The target is a protein from Bifidobacterium, annotated as containing the ligand-binding domain of an MmyB-like transcription regulator. The sequence used here may be just one domain of it.

Target sequence: MEFQPMIHPRIHRTHPDIDQQDILEVWRNALVSAPVINSQGSRKVWLTLGFDGQGRLMELASVNDDARLWMVFHAMTPPSRKTLREFLTRGRD

Starting binder, a nanobody of 116 residues: QVQLQESGGGLVQPGGSLRLSCAASGDISSAVAMGWYRQSPGKQRELVATITRGGSTYHVYSVKGRFTISRENAKNAWYLQMNSLKPEDTGVYYCHAYLVTGEESWGQGTQVTVSS

Here is the predicted structure of the unmutated complex.
């Protein structure tokens, strides 16, 4: 991705083993990103999978209110089974 | 249980090309991502390129435009086409699969040497 996202500071407080630099590595090395199908429809959320600099596969969740302003509000490693399954399903032939 | 086997490494002159192949055995249908890593002497193993089941690809900046990851739909195989090789590309190349279970599979590695 061309621009660095804003990273919500609560991520590190909630996940002390995930630093801002880890999230930026995932963002730069993103394998796949896709919008989440949301039945409530209040806000478009994007899920991202990628590897951080420690070799951990990580999921990110982000929003973009404008094409140039990204906010990462969730990060988790390893990714949840739900997220892994979501990208496996989307990758089906 | 997924097992991976690399092939195609070797010695090549700078500016040359090599094509690495990874053959998977077992049930690869649960792989979320397939890829290539490399380990240069004295360095940690690093990501080179990845491909998803849907065909989305990612290449690290140091190889972008020179290396291309691809996947063969009819076979449990993926490839790394390496063009315009440089001495800094020298290392052991490992194929890799990340499964939906969270498990990772690694090949044993194939040596690539780019020597002037």
């Amino acid at each position: 991705m061309e621009f660095q996202p804003m990273i919500h500071p609560r991520i590190h407080r909630t996940h002390p083993d995930i630093d801002q630099q880890d999230i930026l590595e995932v963002w730069r090395n993103a394998l796949v990103s896709a919008p989440v199908i949301n039945s409530q429809g209040s806000r478009k959320v994007w899920l991202t999978l990628g590897f951080d600099g420690q070799g951990r596969l990580m999921e990110l969740a982000s929003v973009n209110d404008d094409a140039r302003l990204w906010m990462v509000f969730h990060a988790m490693t390893p990714p949840s089974r739900k997220t892994l399954r979501e990208f496996l399903t989307r990758g089906r032939d | 249980q997924v097992q991976l086997q690399e092939s195609g490494g070797g010695l090549v002159q700078p500016g040359g090309s090599l094509r690495l192949s990874c053959a998977a055995s077992g049930d690869i249908s649960s792989a979320v991502a397939m890829g290539w890593y490399r380990q240069s002497p004295g360095k940690q193993r690093e990501l080179v390129a990845t491909i998803t089941r849907g065909g989305s690809t990612y290449h690290v900046y140091s190889v972008k435009g020179r290396f291309t990851i691809s996947r063969e739909n009819a076979k449990n195989a993926w490839y790394l086409q390496m063009n315009s090789l440089k001495p800094e590309d020298t290392g052991v190349y490992y194929c890799h699969a990340y499964l939906v279970t969270g498990e990772e599979s690694w090949g044993q590695g194939t040596q690539v040497t780019v020597s002037s």

The site takes in a helical stretch of the target from Arg81 to Arg92, the preceding loop with Pro78 and Pro79, and strand residues including Leu31, Val32, Phe51 and Leu57. Both chains are numbered sequentially, without an antibody numbering scheme, and the nanobody's binding loops are called CDR1, CDR2 and CDR3.

All structures here are modeled, so every effect on binding is a prediction, not a measurement. The starting nanobody, which has no reliable placement on the target, is the first running best.

## Design 1: position 101

Tryptophan in place of the binder's Thr101, in CDR3, is predicted to be harmful. The nanobody cannot be placed reliably with either side chain, so no contact explains the result, and the mutation is dropped.

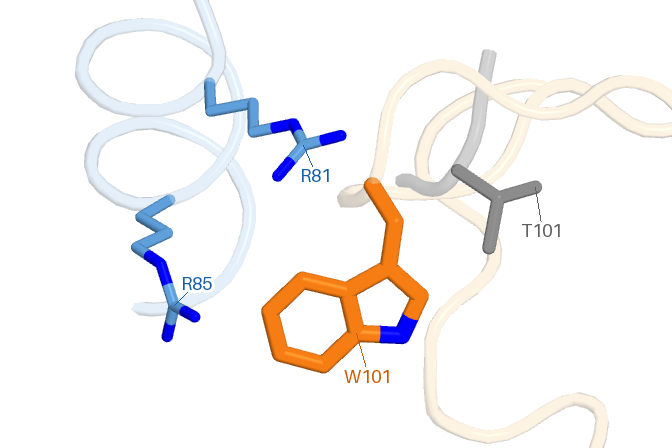
Tryptophan in place of Thr101 near target Arg81 and Arg85, with the old side chain gray, the new one orange and target residues blue. Each close-up shows one of several predicted models, with close polar atoms joined by dashes; the discussion ignores those that don't recur across predictions.

## Design 2: positions 58 and 98

This design puts arginine in place of Tyr58 in CDR2 and tryptophan in place of Tyr98 in CDR3. The pair is predicted to be harmful. The binding position is still uncertain, neither mutation can be singled out, and both tyrosines stay.

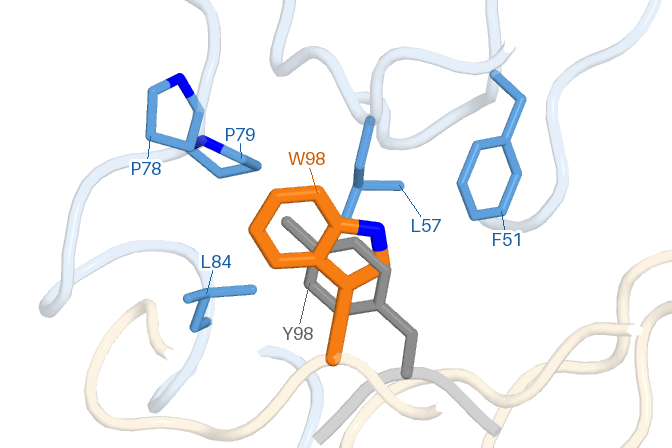
Tryptophan in place of Tyr98, with target Phe51, Leu57, Pro78 and Leu84.

## Design 3: position 56

Asparagine in place of Ser56, in CDR2, is predicted to be helpful. The nanobody now settles on the target, with Asn56 hydrogen-bonding to the backbone of target Leu31. The amide reaches farther than serine's hydroxyl, which may let it anchor the loop against the strand. This becomes the running best.

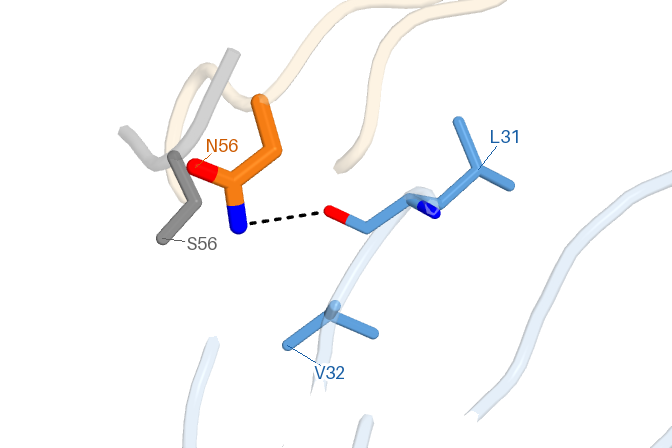
Asparagine in place of Ser56, with target Leu31 and Val32.

## Design 4: positions 52 and 57

Valine in place of Thr52 and isoleucine in place of Thr57, both in CDR2, are together predicted to be very harmful. Thr52 rests against target Leu31 and Thr57 grazes it, so nonpolar replacements might seem suitable. Yet the model loses its reliable placement, leaving the cause unclear. Neither mutation is kept.

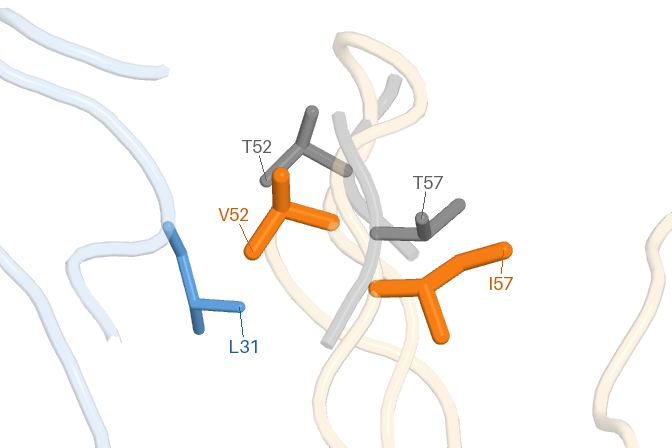
Valine in place of Thr52 and isoleucine in place of Thr57, with target Leu31.

## Design 5: positions 29 and 102

With arginine in place of Ser29 in CDR1 and glutamine in place of Gly102 in CDR3, the predicted effect is helpful. Position 29 only brushes target Leu88 either way. Gly102 makes slight contact with target Leu84, whereas glutamine lies against target Arg81 and hydrogen-bonds to the backbone of Pro79.

That foothold may outweigh the hydrogen bonds lost from binder Gly54 to target Gly91 and from binder Tyr58 to target Glu25, though neither mutation is tested alone. Both carry forward.

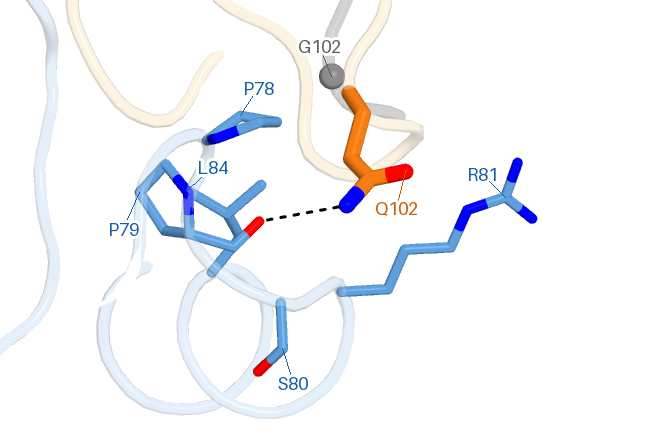
Glutamine in place of Gly102, with target Pro79, Arg81 and Leu84.

## Design 6: position 98

On its own, tryptophan in place of Tyr98 in CDR3 is predicted to be harmful. The larger ring keeps target Leu57 but trades Leu84 for Pro78. Binder Gln102 picks up Leu84, while Asn56 and Tyr58 lose their packing against target Leu31. The extra bulk may shift CDR2 away from the strand in this setting. The running best is unchanged.

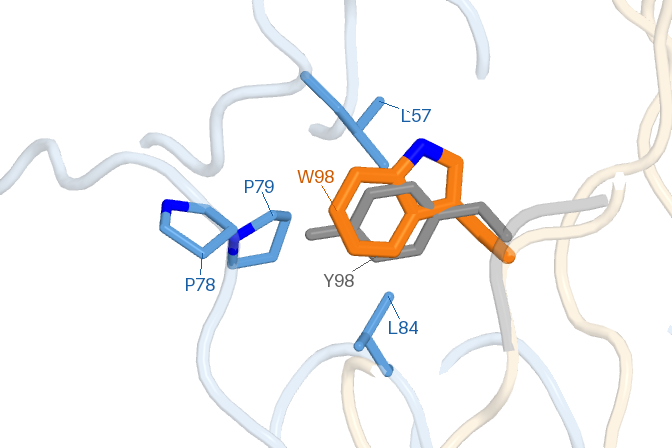
Tryptophan in place of Tyr98, with target Leu57, Pro78 and Leu84.

## Design 7: positions 30 and 33

Two CDR1 mutations, threonine in place of Ser30 and valine in place of Ala33, are predicted to be helpful. Position 30 still just skims target Leu88. Ala33 has no consistent partner, but valine reaches target Leu31 and Phe51, while binder Thr50 gives up Leu31. Filling space beside these hydrophobic residues is a plausible reason for the gain, and both mutations join the running best.

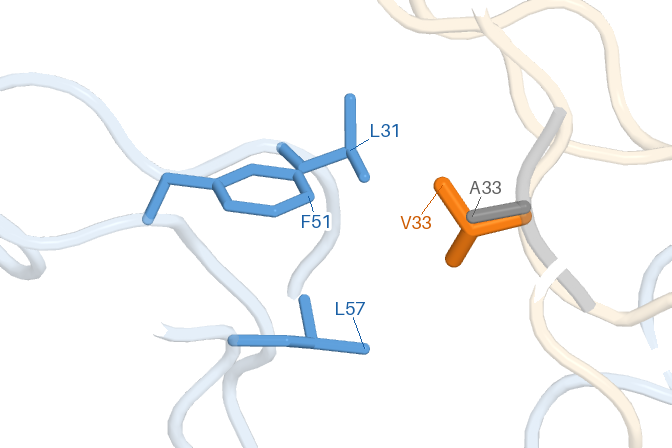
Valine in place of Ala33, with target Leu31, Phe51 and Leu57.

## Design 8: positions 56 and 58

In CDR2, proline in place of Asn56 with threonine in place of Tyr58 is predicted to be harmful. Proline retains little of asparagine's contact with target Leu31. Threonine reaches Leu31 but loses the tyrosine's packing against target Asn29 and Phe51. Binder Thr50 also leaves Phe51, and Gln102 loses a hydrogen bond to target Arg81. Thinner coverage of the strands may be the cost, and the pair is discarded.

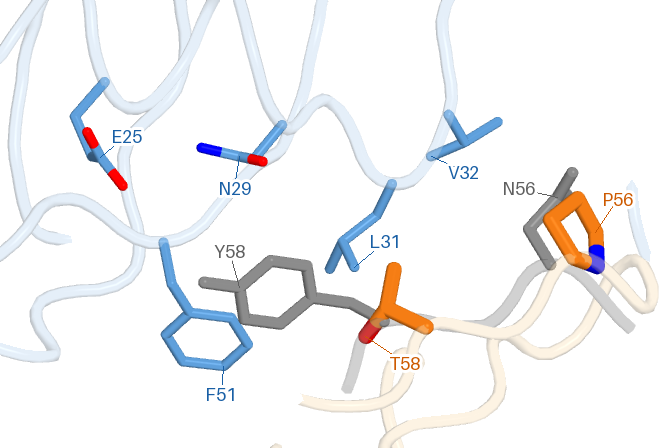
Proline in place of Asn56 and threonine in place of Tyr58, with target Asn29, Leu31 and Phe51.

## Design 9: position 100

Tryptophan in place of Val100, in CDR3, is predicted to be harmless but no improvement. Valine already sits against Leu84, Arg85 and Leu88 on the target helix, and tryptophan adds Arg81. A hydrogen bond to that arginine forms from the backbone of binder Thr101 as the one from Gln102 disappears. There seems to be room for bulk without a reward for it, and valine stays.

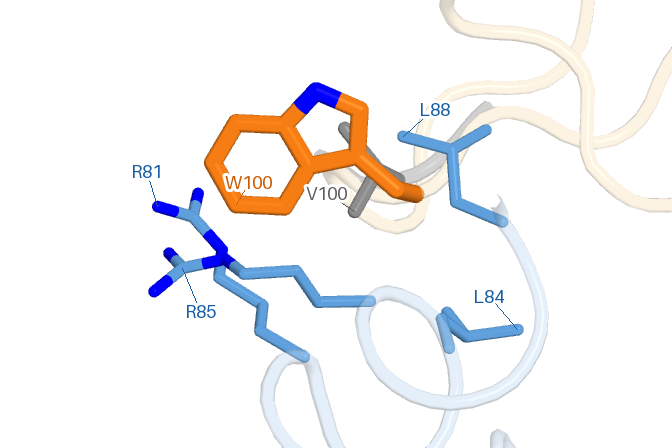
Tryptophan in place of Val100, with target Arg81, Leu84, Arg85 and Leu88.

## Design 10: positions 31 and 57

The mutations are methionine in place of Ala31 in CDR1 and lysine in place of Thr57 in CDR2, and the prediction is neutral. Old and new side chains alike only graze the target, at Leu88 and Leu31 respectively, which suggests peripheral positions. Binder Tyr58 loses target Phe51 at no evident cost. Neither mutation is adopted.

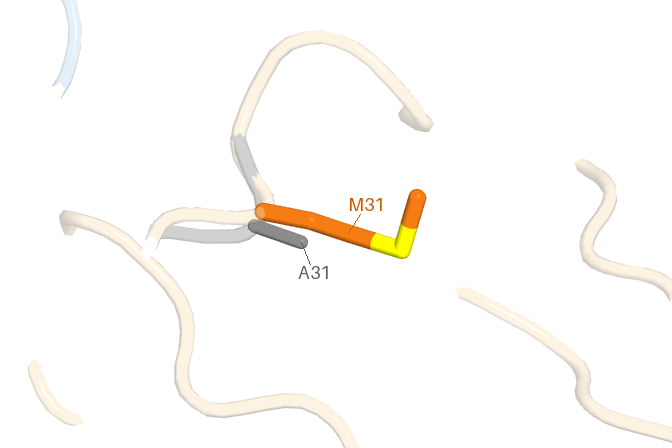
Methionine in place of Ala31, with no target residue close enough to draw.

## Design 11: position 58

Aspartate in place of Tyr58, in CDR2, is predicted to be harmful. The ring's packing against target Asn29 and Phe51 gives way to faint contact with Asn29 and Leu31, and binder Gln102 loses its hydrogen bond to target Arg81. A short, charged side chain is probably a poor substitute for a broad ring on this largely nonpolar surface. Tyrosine remains.

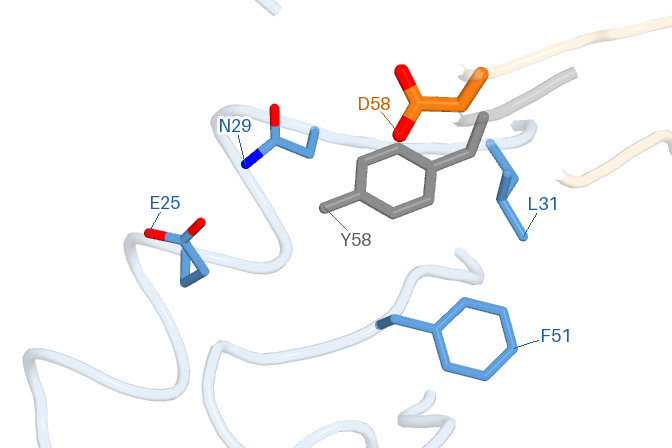
Aspartate in place of Tyr58, with target Asn29, Leu31 and Phe51.

## Design 12: positions 53 and 56

Serine in place of both Arg53 and Asn56, in CDR2, is predicted to be harmless. Position 53 exchanges packing on target Leu88 and a salt bridge with Asp93 for a hydrogen bond to the backbone of Phe87. Ser56 only skims target Leu31 and Val32, where asparagine packs against Leu31.

Other packing on target Leu31 and Phe51 thins, and binder Arg29 nears the like-charged target Arg92. The contacts do not explain why these losses cost so little. The running best stands.

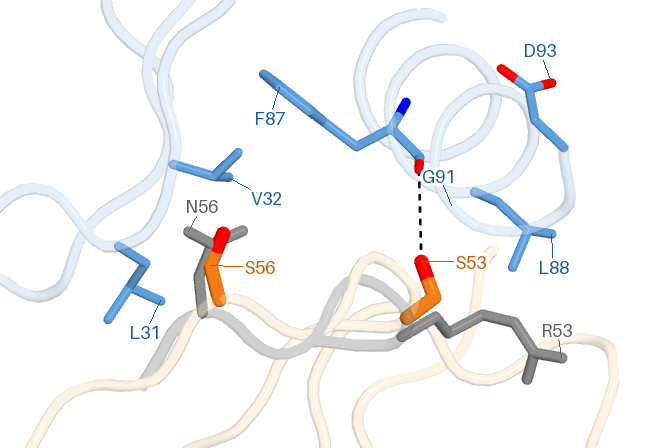
Serine in place of Arg53 and Asn56, with target Leu31, Phe87, Leu88 and Asp93.

## Design 13: positions 52, 98 and 104

This design combines isoleucine in place of Thr52 in CDR2 with tryptophan in place of Tyr98 and glutamine in place of Glu104 in CDR3. The combination is predicted to be helpful. Isoleucine extends threonine's contact with target Leu31 to Val32, a good hydrophobic match. Trp98 again trades target Leu84 for Pro78, position 104 has no steady partner either way, and binder Gln102 loses its hydrogen bond to target Arg81.

Since Trp98 alone is predicted to be harmful in design 6, its effect may depend on context, or its companions may compensate. All three carry forward.

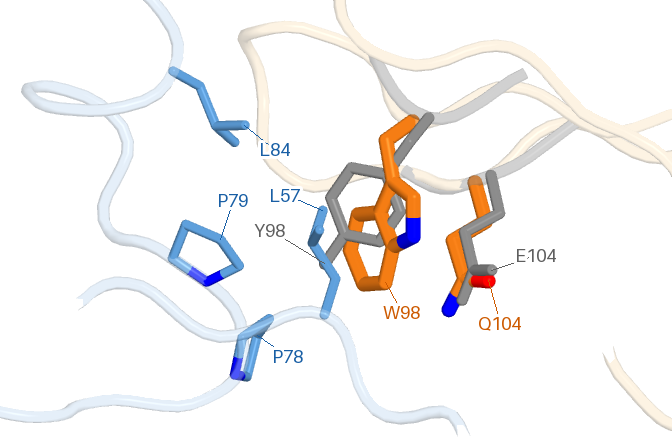
Tryptophan in place of Tyr98 and glutamine in place of Glu104, with target Leu57, Pro78 and Leu84.

## Design 14: positions 30, 100 and 102

Tyrosine in place of Thr30 in CDR1, with isoleucine in place of Val100 and threonine in place of Gln102 in CDR3, is predicted to be strongly harmful. Position 30 loses its light touch on target Leu88, while Ile100 keeps valine's partners. Thr102 lies against target Arg81 and Leu84 but lacks glutamine's hydrogen bond to the Pro79 backbone. That loss is a plausible cause, though not an isolated one. None is kept.

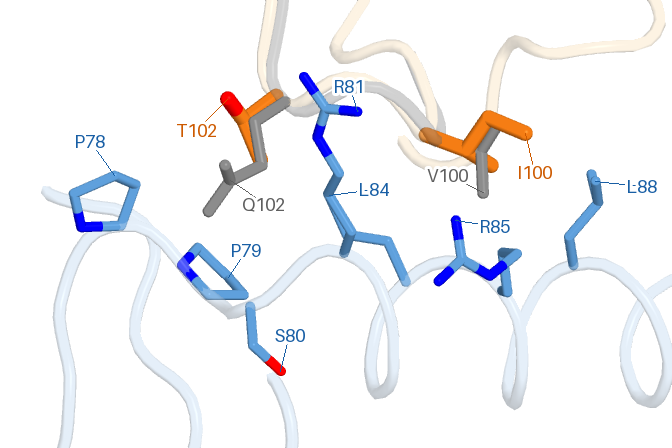
Threonine in place of Gln102 and isoleucine in place of Val100, with target Pro79, Arg81, Leu84 and Leu88.

## Design 15: positions 53 and 98

For glutamate in place of Arg53 in CDR2 and phenylalanine in place of Trp98 in CDR3, the predicted effect is harmless. Glutamate keeps contact with target Leu88 and Gly91 but forfeits the Asp93 salt bridge. Phenylalanine holds target Leu57 and Pro78 and adds Pro79 and Leu84. Either the mutations offset each other or the salt bridge contributes little. The running best stays.

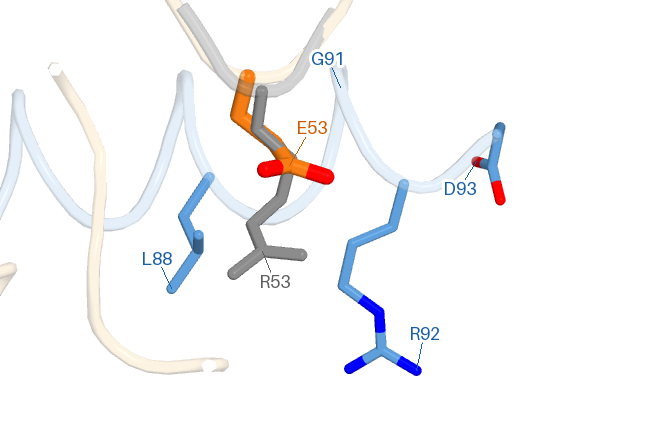
Glutamate in place of Arg53, with target Leu88, Gly91, Arg92 and Asp93.

## Design 16: positions 50 and 53

Tryptophan in place of Thr50 and leucine in place of Arg53, both in CDR2, are predicted to be very harmful. Trp50 adds target Leu31 to threonine's contact with Phe51, while binder Tyr58 loses Phe51. Leu53 keeps target Leu88 and Gly91 without the salt bridge. Designs 12 and 15 tolerate losing that bridge, so crowding by tryptophan is a reasonable but unconfirmed suspect. Both are dropped.

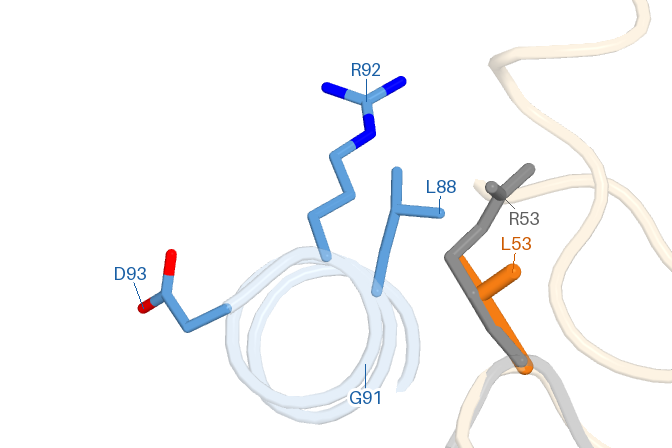
Leucine in place of Arg53, with target Leu88, Gly91 and Asp93.

## Design 17: positions 53 and 102

Alanine in place of Arg53 in CDR2, paired with asparagine in place of Gln102 in CDR3, is predicted to be helpful. Alanine keeps target Leu88 and gives up Gly91 and Asp93. The shorter amide at 102 preserves the bond to the Pro79 backbone and moves from target Ser80 and Arg81 to Pro78.

Binder Asn56 swaps its hydrogen bond to target Leu31 for packing on Val32, and binder Val33 and Thr50 leave target Phe51. Smaller side chains may let the loops seat better, though the contacts show no clear gain. This becomes the running best.

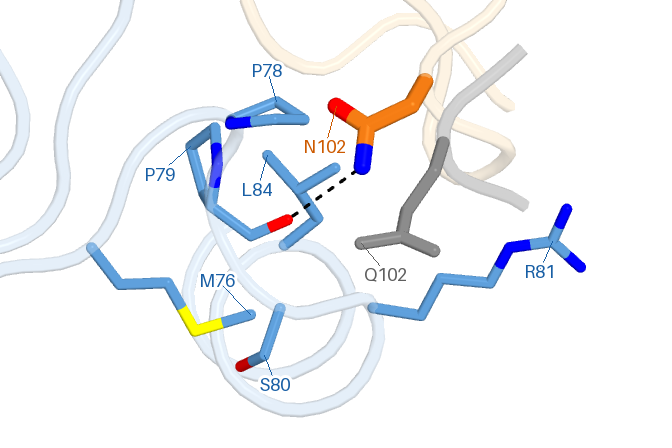
Asparagine in place of Gln102, with target Pro78, Pro79, Ser80 and Arg81.

## Design 18: positions 52, 56 and 100

Leucine in place of Ile52 and phenylalanine in place of Asn56 in CDR2, with asparagine in place of Val100 in CDR3, are predicted to be severely harmful. The original residues pack against both the target's Leu31–Val32 strand and its helix, and without them no reliable placement remains. A polar amide beside target Leu84 and Leu88 may contribute, but the causes cannot be separated. All are discarded.

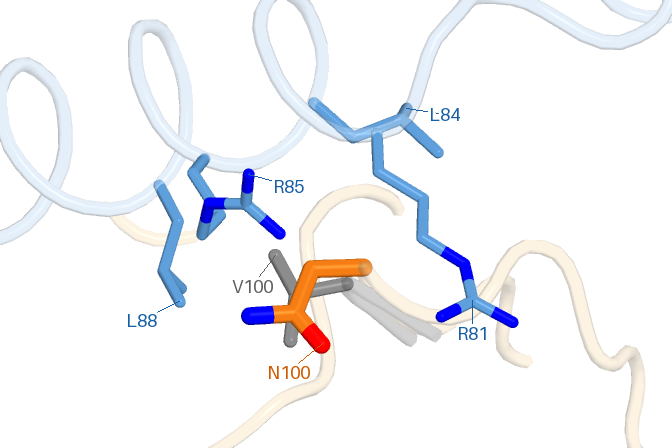
Asparagine in place of Val100, with target Leu84, Arg85 and Leu88.

## What the target asks of a binder

Design 17 is the overall best, with a confidently modeled interface and far better predicted binding than the start.

Final sequence: QVQLQESGGGLVQPGGSLRLSCAASGDIRTAVVMGWYRQSPGKQRELVATIIAGGNTYHVYSVKGRFTISRENAKNAWYLQMNSLKPEDTGVYYCHAWLVTNEQSWGQGTQVTVSS

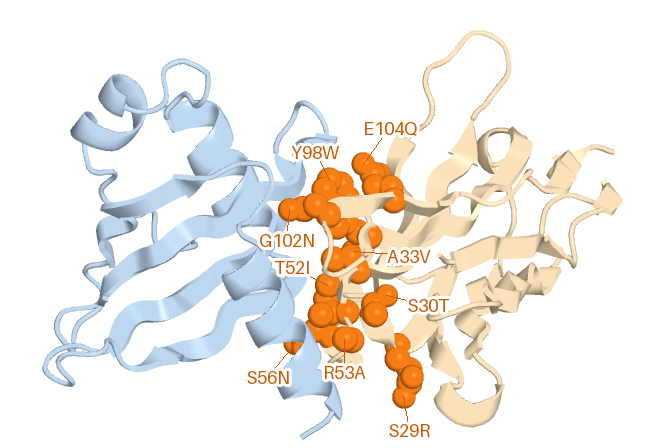
The final complex, with the target pale blue, the binder pale orange and side chains that differ from the start as orange spheres.

The predictions favor covering the target's strands with hydrophobic side chains. Binder Val33 and Ile52 meet target Leu31, and Ile52 also reaches Val32. The binder's framework Leu47 and an aromatic ring at 98 cover target Phe51, with the ring also on Leu57. Binder Tyr58 packs against target Leu31 and hydrogen-bonds to Asn29.

On the target helix, they favor nonpolar contact with Leu84 and Leu88, supplied by binder Val32, Ala53 and Val100. A salt bridge from position 53 appears dispensable. Amides suit binder positions 56 and 102, the first beside target Val32 and the second bonded to the Pro79 backbone.

The predictions argue against replacing Tyr58, especially with aspartate. With less certainty, because the mutations come in groups, they also disfavor tryptophan at 50, a polar residue at 100 and losing the amide at 102. Larger side chains and additional contacts do not by themselves improve predicted binding.